# Shaping a minibinder for a bacterial response regulator

The target comes from a Eubacteriales response regulator containing a CheY-like receiver domain and a GGDEF domain, and may represent just one domain of that protein.

Target sequence: MSHYLDKLKAGGVDVSGTMDRFMNNEDLYKRILKKFLADTSFSDAAKAKEEGRDEDAQMYIHTLKGVSANLGLTPIFTITDEMMQHFRSDNLEAAYGLFDPLKETYDKFIKLINEI

Starting minibinder, 94 residues: SELEARLRARLAEFKREARRRLGEDEVSEAGLPPQASLELSPLLIEDGDEAVFLSNYIGEDGRIEASAGAIVRSVDDLNAALAEFFARVEEARR

Computed backbone of the complex, before any changes:
């Protein structure tokens, strides 16, 4: 296992399941993972929330959930999946209550991905 | 690009077809995907000549129960990748 994959696994990435999805192409995975640094779905969700655009916020969180599932960013996926359950129940307060832990987790992964 | 537009249109078509076949009864009241759902990621276009297609099927407990990926250079490539993914989904649902 490449050194950067060890670091990602230590950070909570589901490396084995993700590599299966990426056809065991570590080069491809690293390139696509680096593109996550340009992801705007979290910042767009936060802005939509602040501006009262609740449907947009839900859509951006769903996008972030999908991206995190693809990249094996399990901690982000878990939080966004829980948020989507709250959105489906029309419980905006509960969904938005997860923004702080989501931000903390998101920022940790941005830092981790920058270091590889 | 013209390739990207064609691929996105085909994905939208497939998503509607898949919802009809797999999750019609599972559509949530909020209009969002049901908990057990196909999650199709955006196509990642590298230079307009190819895309990376990634897909996941997420079960009722929030776990990824099937997934697939492919490098796609045409609508025909995408159709093959979708067929493979759907076969994995059907197996997971058995």
């Amino acid at each position: 296992m490449s050194h950067y994959l060890d670091k990602l696994k230590a950070g909570g990435v589901d490396v084995s399941g993700t590599m299966d999805r990426f056809m065991n192409n570590e080069d491809l995975y690293k390139r696509i993972l680096k593109k996550f640094l340009a992801d705007t779905s979290f910042s767009d969700a936060a802005k939509a929330k602040e501006e009262g655009r609740d449907e947009d916020a839900q859509m951006y969180i769903h996008t972030l959930k999908g991206v995190s599932a693809n990249l094996g960013l399990t901690p982000i996926f878990t939080i966004t999946d829980e948020m989507m359950q709250h959105f489906r129940s029309d419980n905006l307060e509960a969904a938005y209550g997860l923004f702080d832990p989501l931000k903390e987790t998101y920022d940790k992964f941005i830092k981790l991905i920058n270091e590889i | 690009s013209e390739l990207e537009a064609r691929l996105r249109a085909r994905l939208a078509e497939f998503k509607r077809e898949a919802r009809r076949r797999l999750g019609e009864d599972e559509v949530s009241e909020a209009g969002l995907p049901p908990q057990a759902s196909l999650e199709l990621s955006p196509l990642l276009i590298e230079d307009g000549d190819e895309a990376v297609f990634l897909s996941n099927y997420i079960g009722e407990d929030g776990r990824i129960e099937a997934s697939a990926g492919a490098i796609v250079r045409s609508v025909d490539d995408l159709n093959a990748a979708l067929a493979e993914f759907f076969a994995r989904v059907e197996e997971a649902r058995r």

The site is almost entirely helical. The target offers hydrophobic side chains such as F22, I32, M59 and F77, polar H62 and N70, and positively charged R21, R31, K35, K65 and R88. The starting binder meets it with three strands and their neighbouring loops.

The structures and binding effects that follow are model predictions, and experiments might show something different. Each mutant is built on the running best and compared with it.

## The loop and strands facing target R88, N70 and K35

Would the binder's L32D mutant bind the target more weakly than the starting design, or more strongly? More strongly, the model predicts. Loop residue L32 rests against target F87 and R88, whereas the aspartate finds no lasting partner. The binder shifts, gaining backbone hydrogen bonds from its S41 to target N70 and from its E46 to target K35, while its L54 meets target R21. Giving up a hydrophobic contact may let the strands settle better. L32D is carried forward.

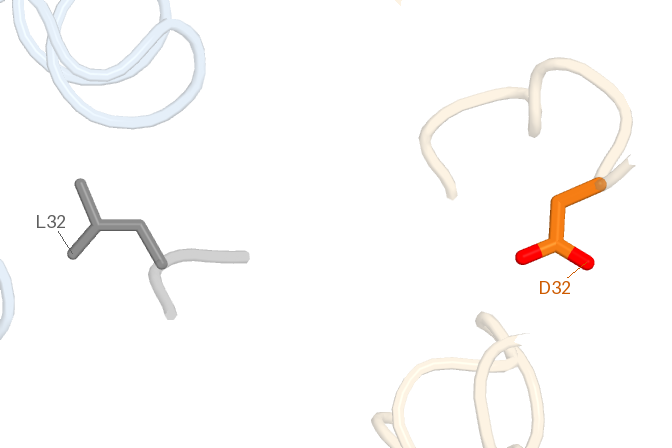
L32D, with the old binder laid onto the new pose; old side chains are gray, new ones orange and target residues blue, though none is near enough to appear here. Each close-up shows one of several predicted models, with close polar atoms joined by dashes; the text counts only contacts that most of the models share.

What verdict would you give S41A with N56S? Favourable: predicted binding goes up. On the first strand, A41 keeps the backbone hydrogen bond to target N70, which needs no hydroxyl. On the second, S56 gives up the asparagine's contacts with target R21 but still bonds to N70, now through the backbone too. Binder I64 also meets target A69. Smaller side chains may fit better around N70, though neither mutation can be credited alone. Both join the running best.

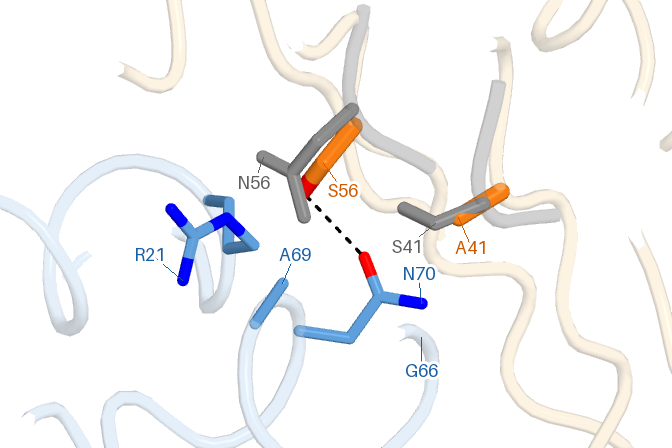
S41A and N56S beside target R21, G66, A69 and N70.

True or false: P34F with I45K would outperform the running best? False, it is predicted to fall far behind. Loop position 34 has no stable contact before or after. On the first strand, I45 lies against target I32 and K35, and lysine loses both. The binder moves, and its E39 loses a salt bridge to target K65. A positive charge beside target K35 is a plausible cause, although removing proline may also loosen the loop.

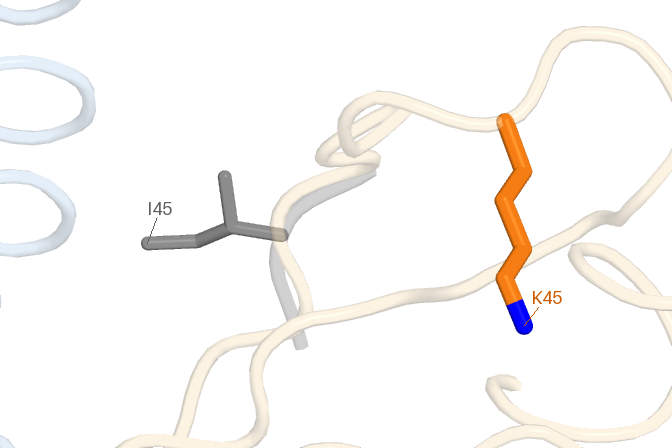
I45K, with the old binder laid onto the new pose and no target residue in range.

Does E39R hurt binding? No, predicted binding is essentially unchanged. First-strand E39 forms a hydrogen bond with target H62 and a salt bridge with K65, and arginine keeps neither. New contacts elsewhere, from binder D47 to target R31 and binder S56 to target R21, may compensate. The running best keeps its glutamate.

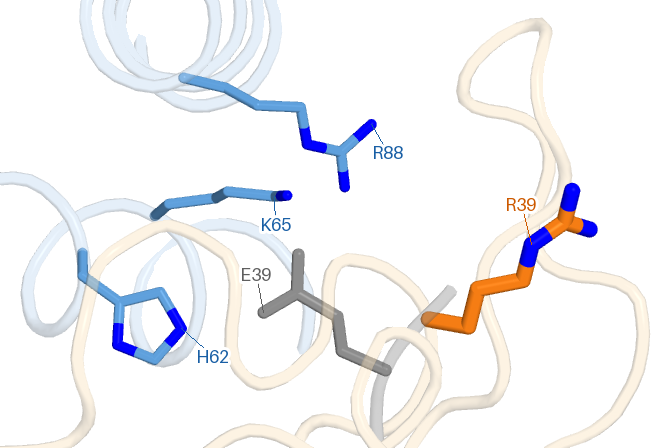
E39R with target H62, K65 and R88.

Would E29V with I45V bind more weakly than the running best, or more strongly? More strongly, by the prediction. V45 holds the same target residues as isoleucine, I32 and K35, with one carbon fewer. In the loop, E29 has no regular partner and V29 only grazes target H62. Further along, however, binder G31 gains a backbone hydrogen bond to H62, and binder P33 and P34 settle against target M59 and R88, respectively. A better-seated loop may explain the gain, whichever mutation brings it about. Both are kept.

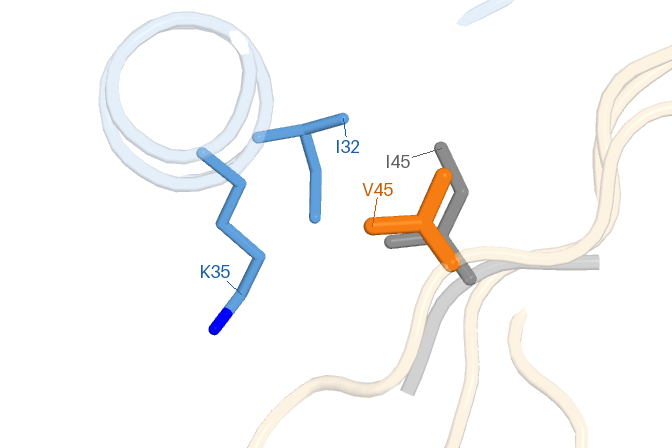
I45V beside target I32 and K35.

What verdict would you give E39R on this new running best? Unfavourable: modelled binding goes down. Arginine again loses target H62 and K65, and now the backbone bonds from binder G31 and D32 to H62 go too, as does binder P34's contact with target M84. The same charge reversal may cost more once there is a closely seated loop to disturb. E39 stays.

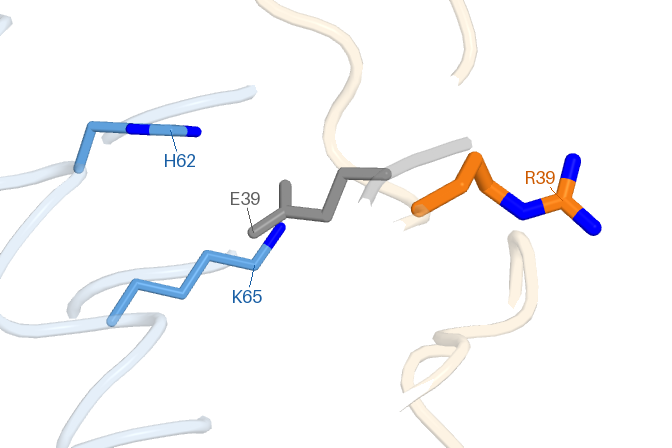
E39R with target H62 and K65.

## The strands near target F22 and M23

True or false: I71W would bind better than the running best? False, it is expected to do far worse. Third-strand I71 only brushes target M23 and L28, yet with tryptophan the model cannot place the binder reliably. The large ring may not fit, but there are no trustworthy new contacts to confirm that.

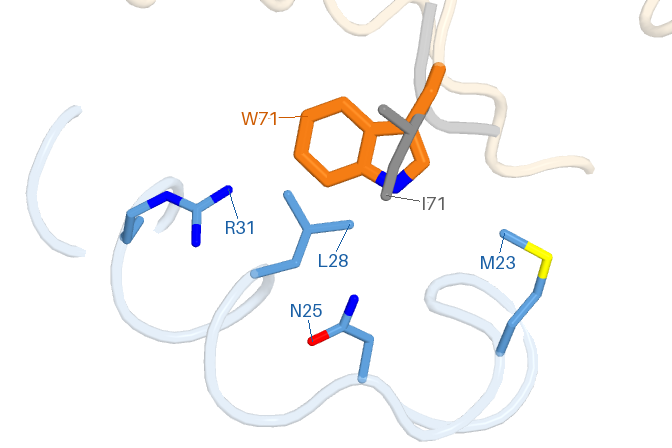
I71W with target M23, N25, L28 and R31.

Does L54H hurt binding? Yes, the predicted loss is large. Second-strand L54 sits against target R21, F22 and N70. Histidine keeps those neighbours and even adds a hydrogen bond to N70, while binder L43 loses target V67 and binder D47 stops packing against target I32. One hydrogen bond probably cannot repay the cost of burying a polar ring where leucine fits.

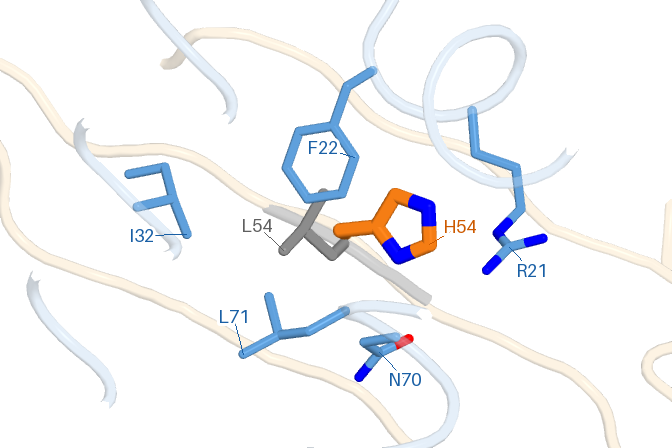
L54H among target R21, F22, I32, N70 and L71.

## Around target H62 and R21

Would S28A bind more weakly than the running best, or more strongly? Probably neither; the predictions are roughly equal. Serine and alanine both just skim target H62 from the loop, so the hydroxyl seems to contribute little. S28 stays.

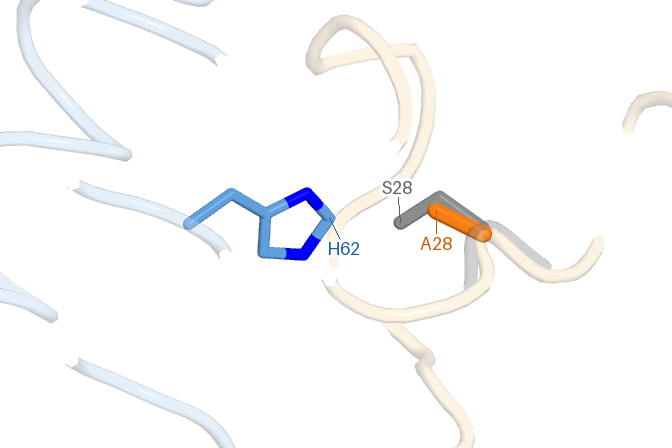
S28A near target H62.

What is your verdict on V29K with A68E? Strongly unfavourable: computed binding drops a long way. K29 loses valine's light touch on target H62, and third-strand E68 remains as marginal to target R21 as alanine, forming no salt bridge. The pose changes, and the loop loses its backbone bonds to H62 and its packing against target M59. That loss may explain the result, but the two mutations cannot be separated.

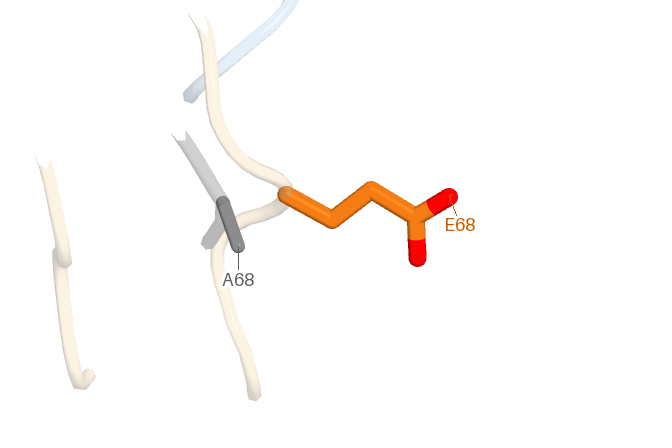
A68E, with no target residue close enough to be drawn.

True or false: G31L with S67A would outperform the running best? False, it underperforms in the model. Third-strand A67 lies against target R21 just as serine does. L31 trades glycine's backbone bond to target H62 for a glancing contact with M59. Although binder V29 picks up a bond to H62, the loop's prolines lose target M59, Q58 and F87. Glycine may permit a loop shape that leucine resists, though S67A could contribute too.

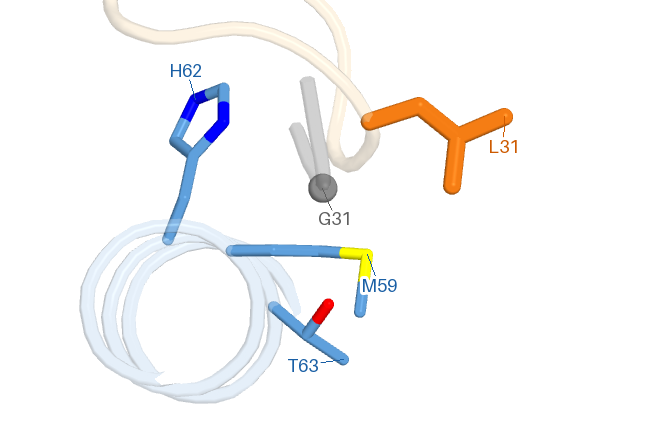
G31L with target M59, H62 and T63.

Does D32T hurt binding? No, computed binding is about the same. Threonine keeps the aspartate's backbone hydrogen bond to target H62, although binder G31 loses its own. A negative charge therefore seems unnecessary at position 32, where another small polar residue serves. The running best retains D32.

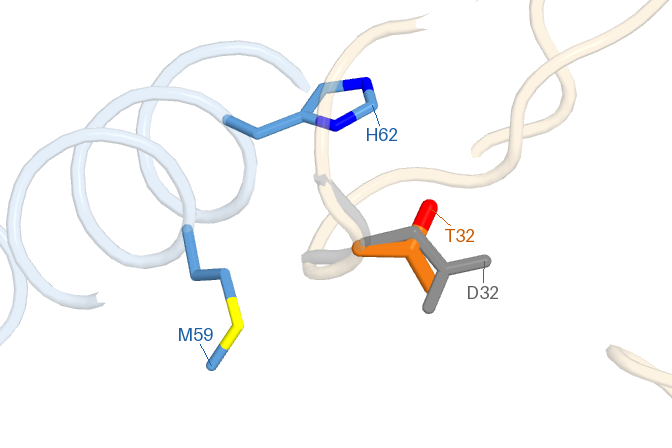
D32T beside target M59 and H62.

## The second strand at target F77

Would I58Y bind more weakly than the running best, or more strongly? Neither, as far as the model can tell. I58 contacts target F77, and tyrosine reaches target K65 and A69 as well. Binder E39 gains a salt bridge to target R88, but binder L43 and I64 lose their packing against target N70 and A69. The gains and losses may cancel, and I58 stays.

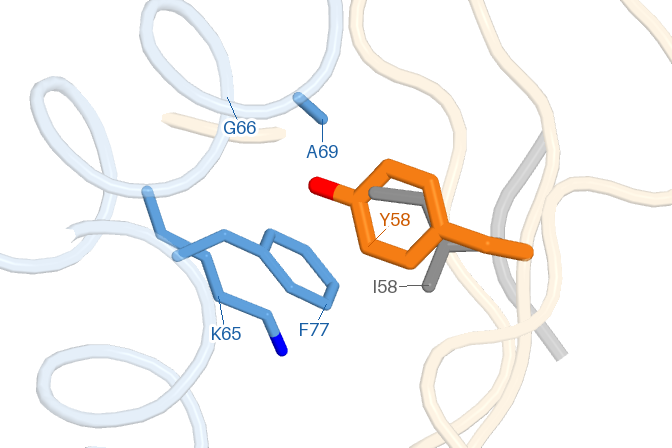
I58Y with target K65, G66, A69 and F77.

## The loop at target H62 and the strand at target I32

What verdict would you give D32N with A36P? Unfavourable: predicted binding falls. N32 keeps the backbone bond to target H62, and P36, like alanine, scarcely reaches target R88. The contacts do not explain this result. Proline might strain the loop, but neither mutation is tested alone.

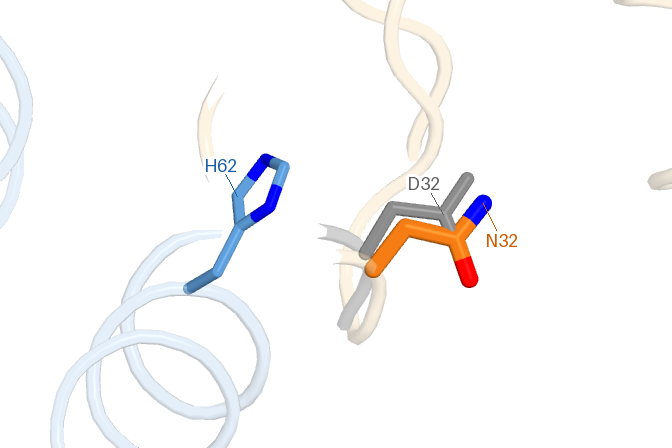
D32N beside target H62.

True or false: V29N with A30H would beat the running best? False, its predicted binding is far poorer. Binder V29 and A30 lie lightly against target H62, with A30 also near target G66. The mutant has no dependable modelled placement, so its contacts cannot be read. This stretch of loop may have little tolerance for added bulk or polarity.

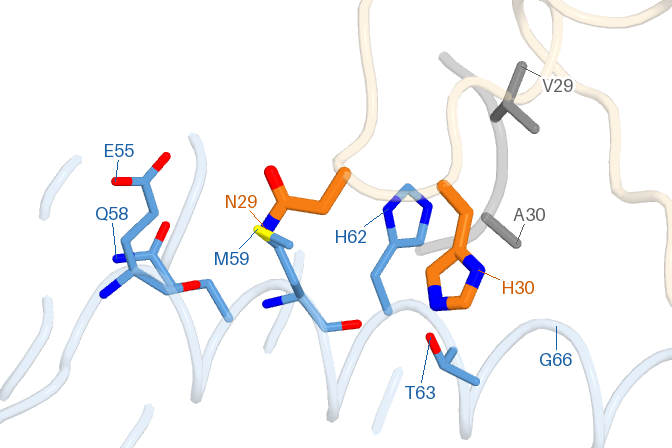
V29N and A30H laid onto the earlier pose, with target E55, Q58, M59, H62, T63 and G66.

Does V45F with A70L hurt binding? Yes, severely, according to the model. F45 makes a backbone hydrogen bond to target K35 but loses valine's packing against target I32 and K35. Third-strand position 70 only grazes target M23 either way. Elsewhere, binder P34, D47 and L54 lose packing against target F87, I32 and R21, respectively. The phenyl ring may be too large here, though A70L could share the blame.

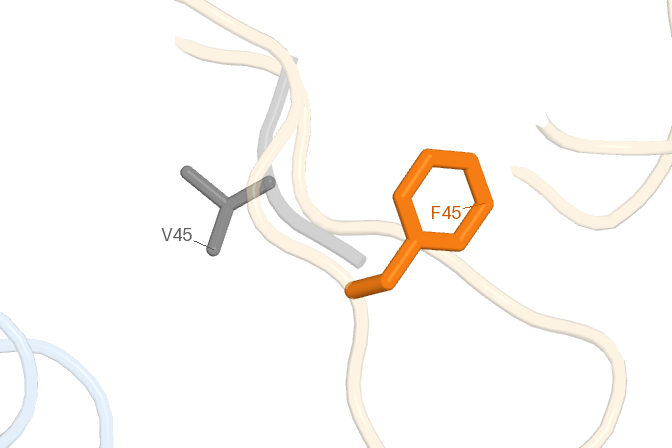
V45F, with the old binder laid onto the new pose and no target residue near enough to show.

Would D32L with V45Q bind more weakly than the running best, or more strongly? Much more weakly, the model predicts. L32 keeps the backbone bond to target H62, and Q45 still lies against target I32 and K35. However, binder G31 loses its bond to H62, and the loop's prolines leave target M59 and Q58. Leucine at 32 has already compared poorly with aspartate, and a polar amide may suit target I32 less well than valine does, so both could contribute.

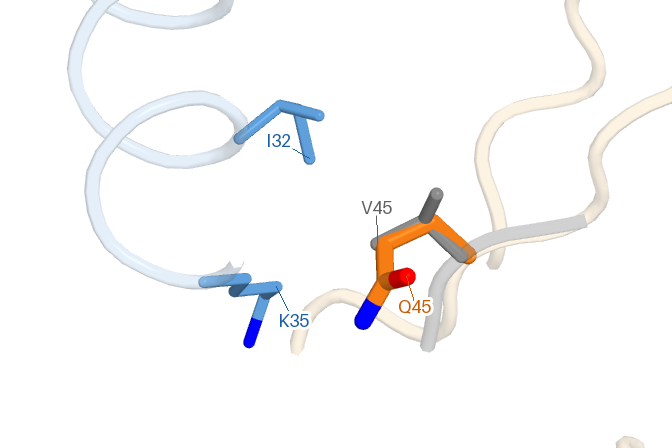
V45Q beside target I32 and K35.

## What the target wants from a binder

The best design overall carries E29V, L32D, S41A, I45V and N56S. Its predicted binding is far better than that of the start, and its interface is modelled with confidence.

Final sequence: SELEARLRARLAEFKREARRRLGEDEVSVAGDPPQASLELAPLLVEDGDEAVFLSSYIGEDGRIEASAGAIVRSVDDLNAALAEFFARVEEARR

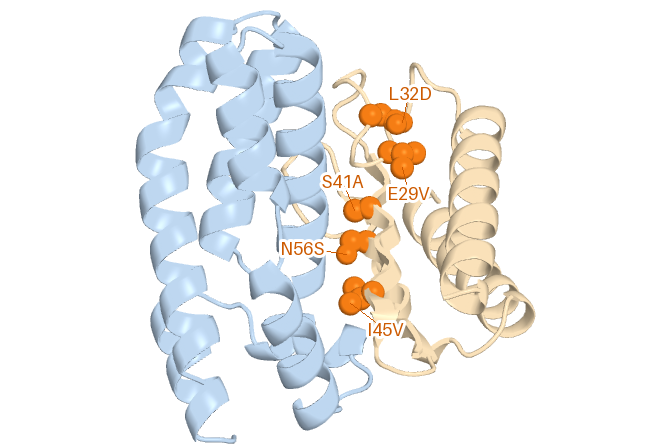
The whole final complex, with the target pale blue, the binder pale orange and the side chains that differ from the start as orange spheres.

In the loop, the predictions favour glycine at 31 and a small polar residue, aspartate or threonine, at 32. In the best design, both positions make backbone hydrogen bonds to target H62, while binder P33 covers target M59 and binder P34 meets target Q58, M84, F87 and R88.

Along the strands, they favour small residues, A41 and S56, hydrogen-bonded to target N70, and aliphatic side chains of modest size: binder V45 against target I32 and K35, and binder L54 against target R21 and F22. The binder's acidic E39 and D47 pair with target K65 and R31, though only E39 is tested. Binder L43, E46, V52, I64 and S67 complete the interface, and position 58 accepts isoleucine or tyrosine over target F77.

The predictions argue against histidine at 54, tryptophan at 71 and, once the loop is seated, arginine at 39. With less certainty, because the mutations come in pairs, they also argue against charged, polar or aromatic residues at 45 and against replacing the loop's V29, A30 and G31 with bulkier or more polar ones.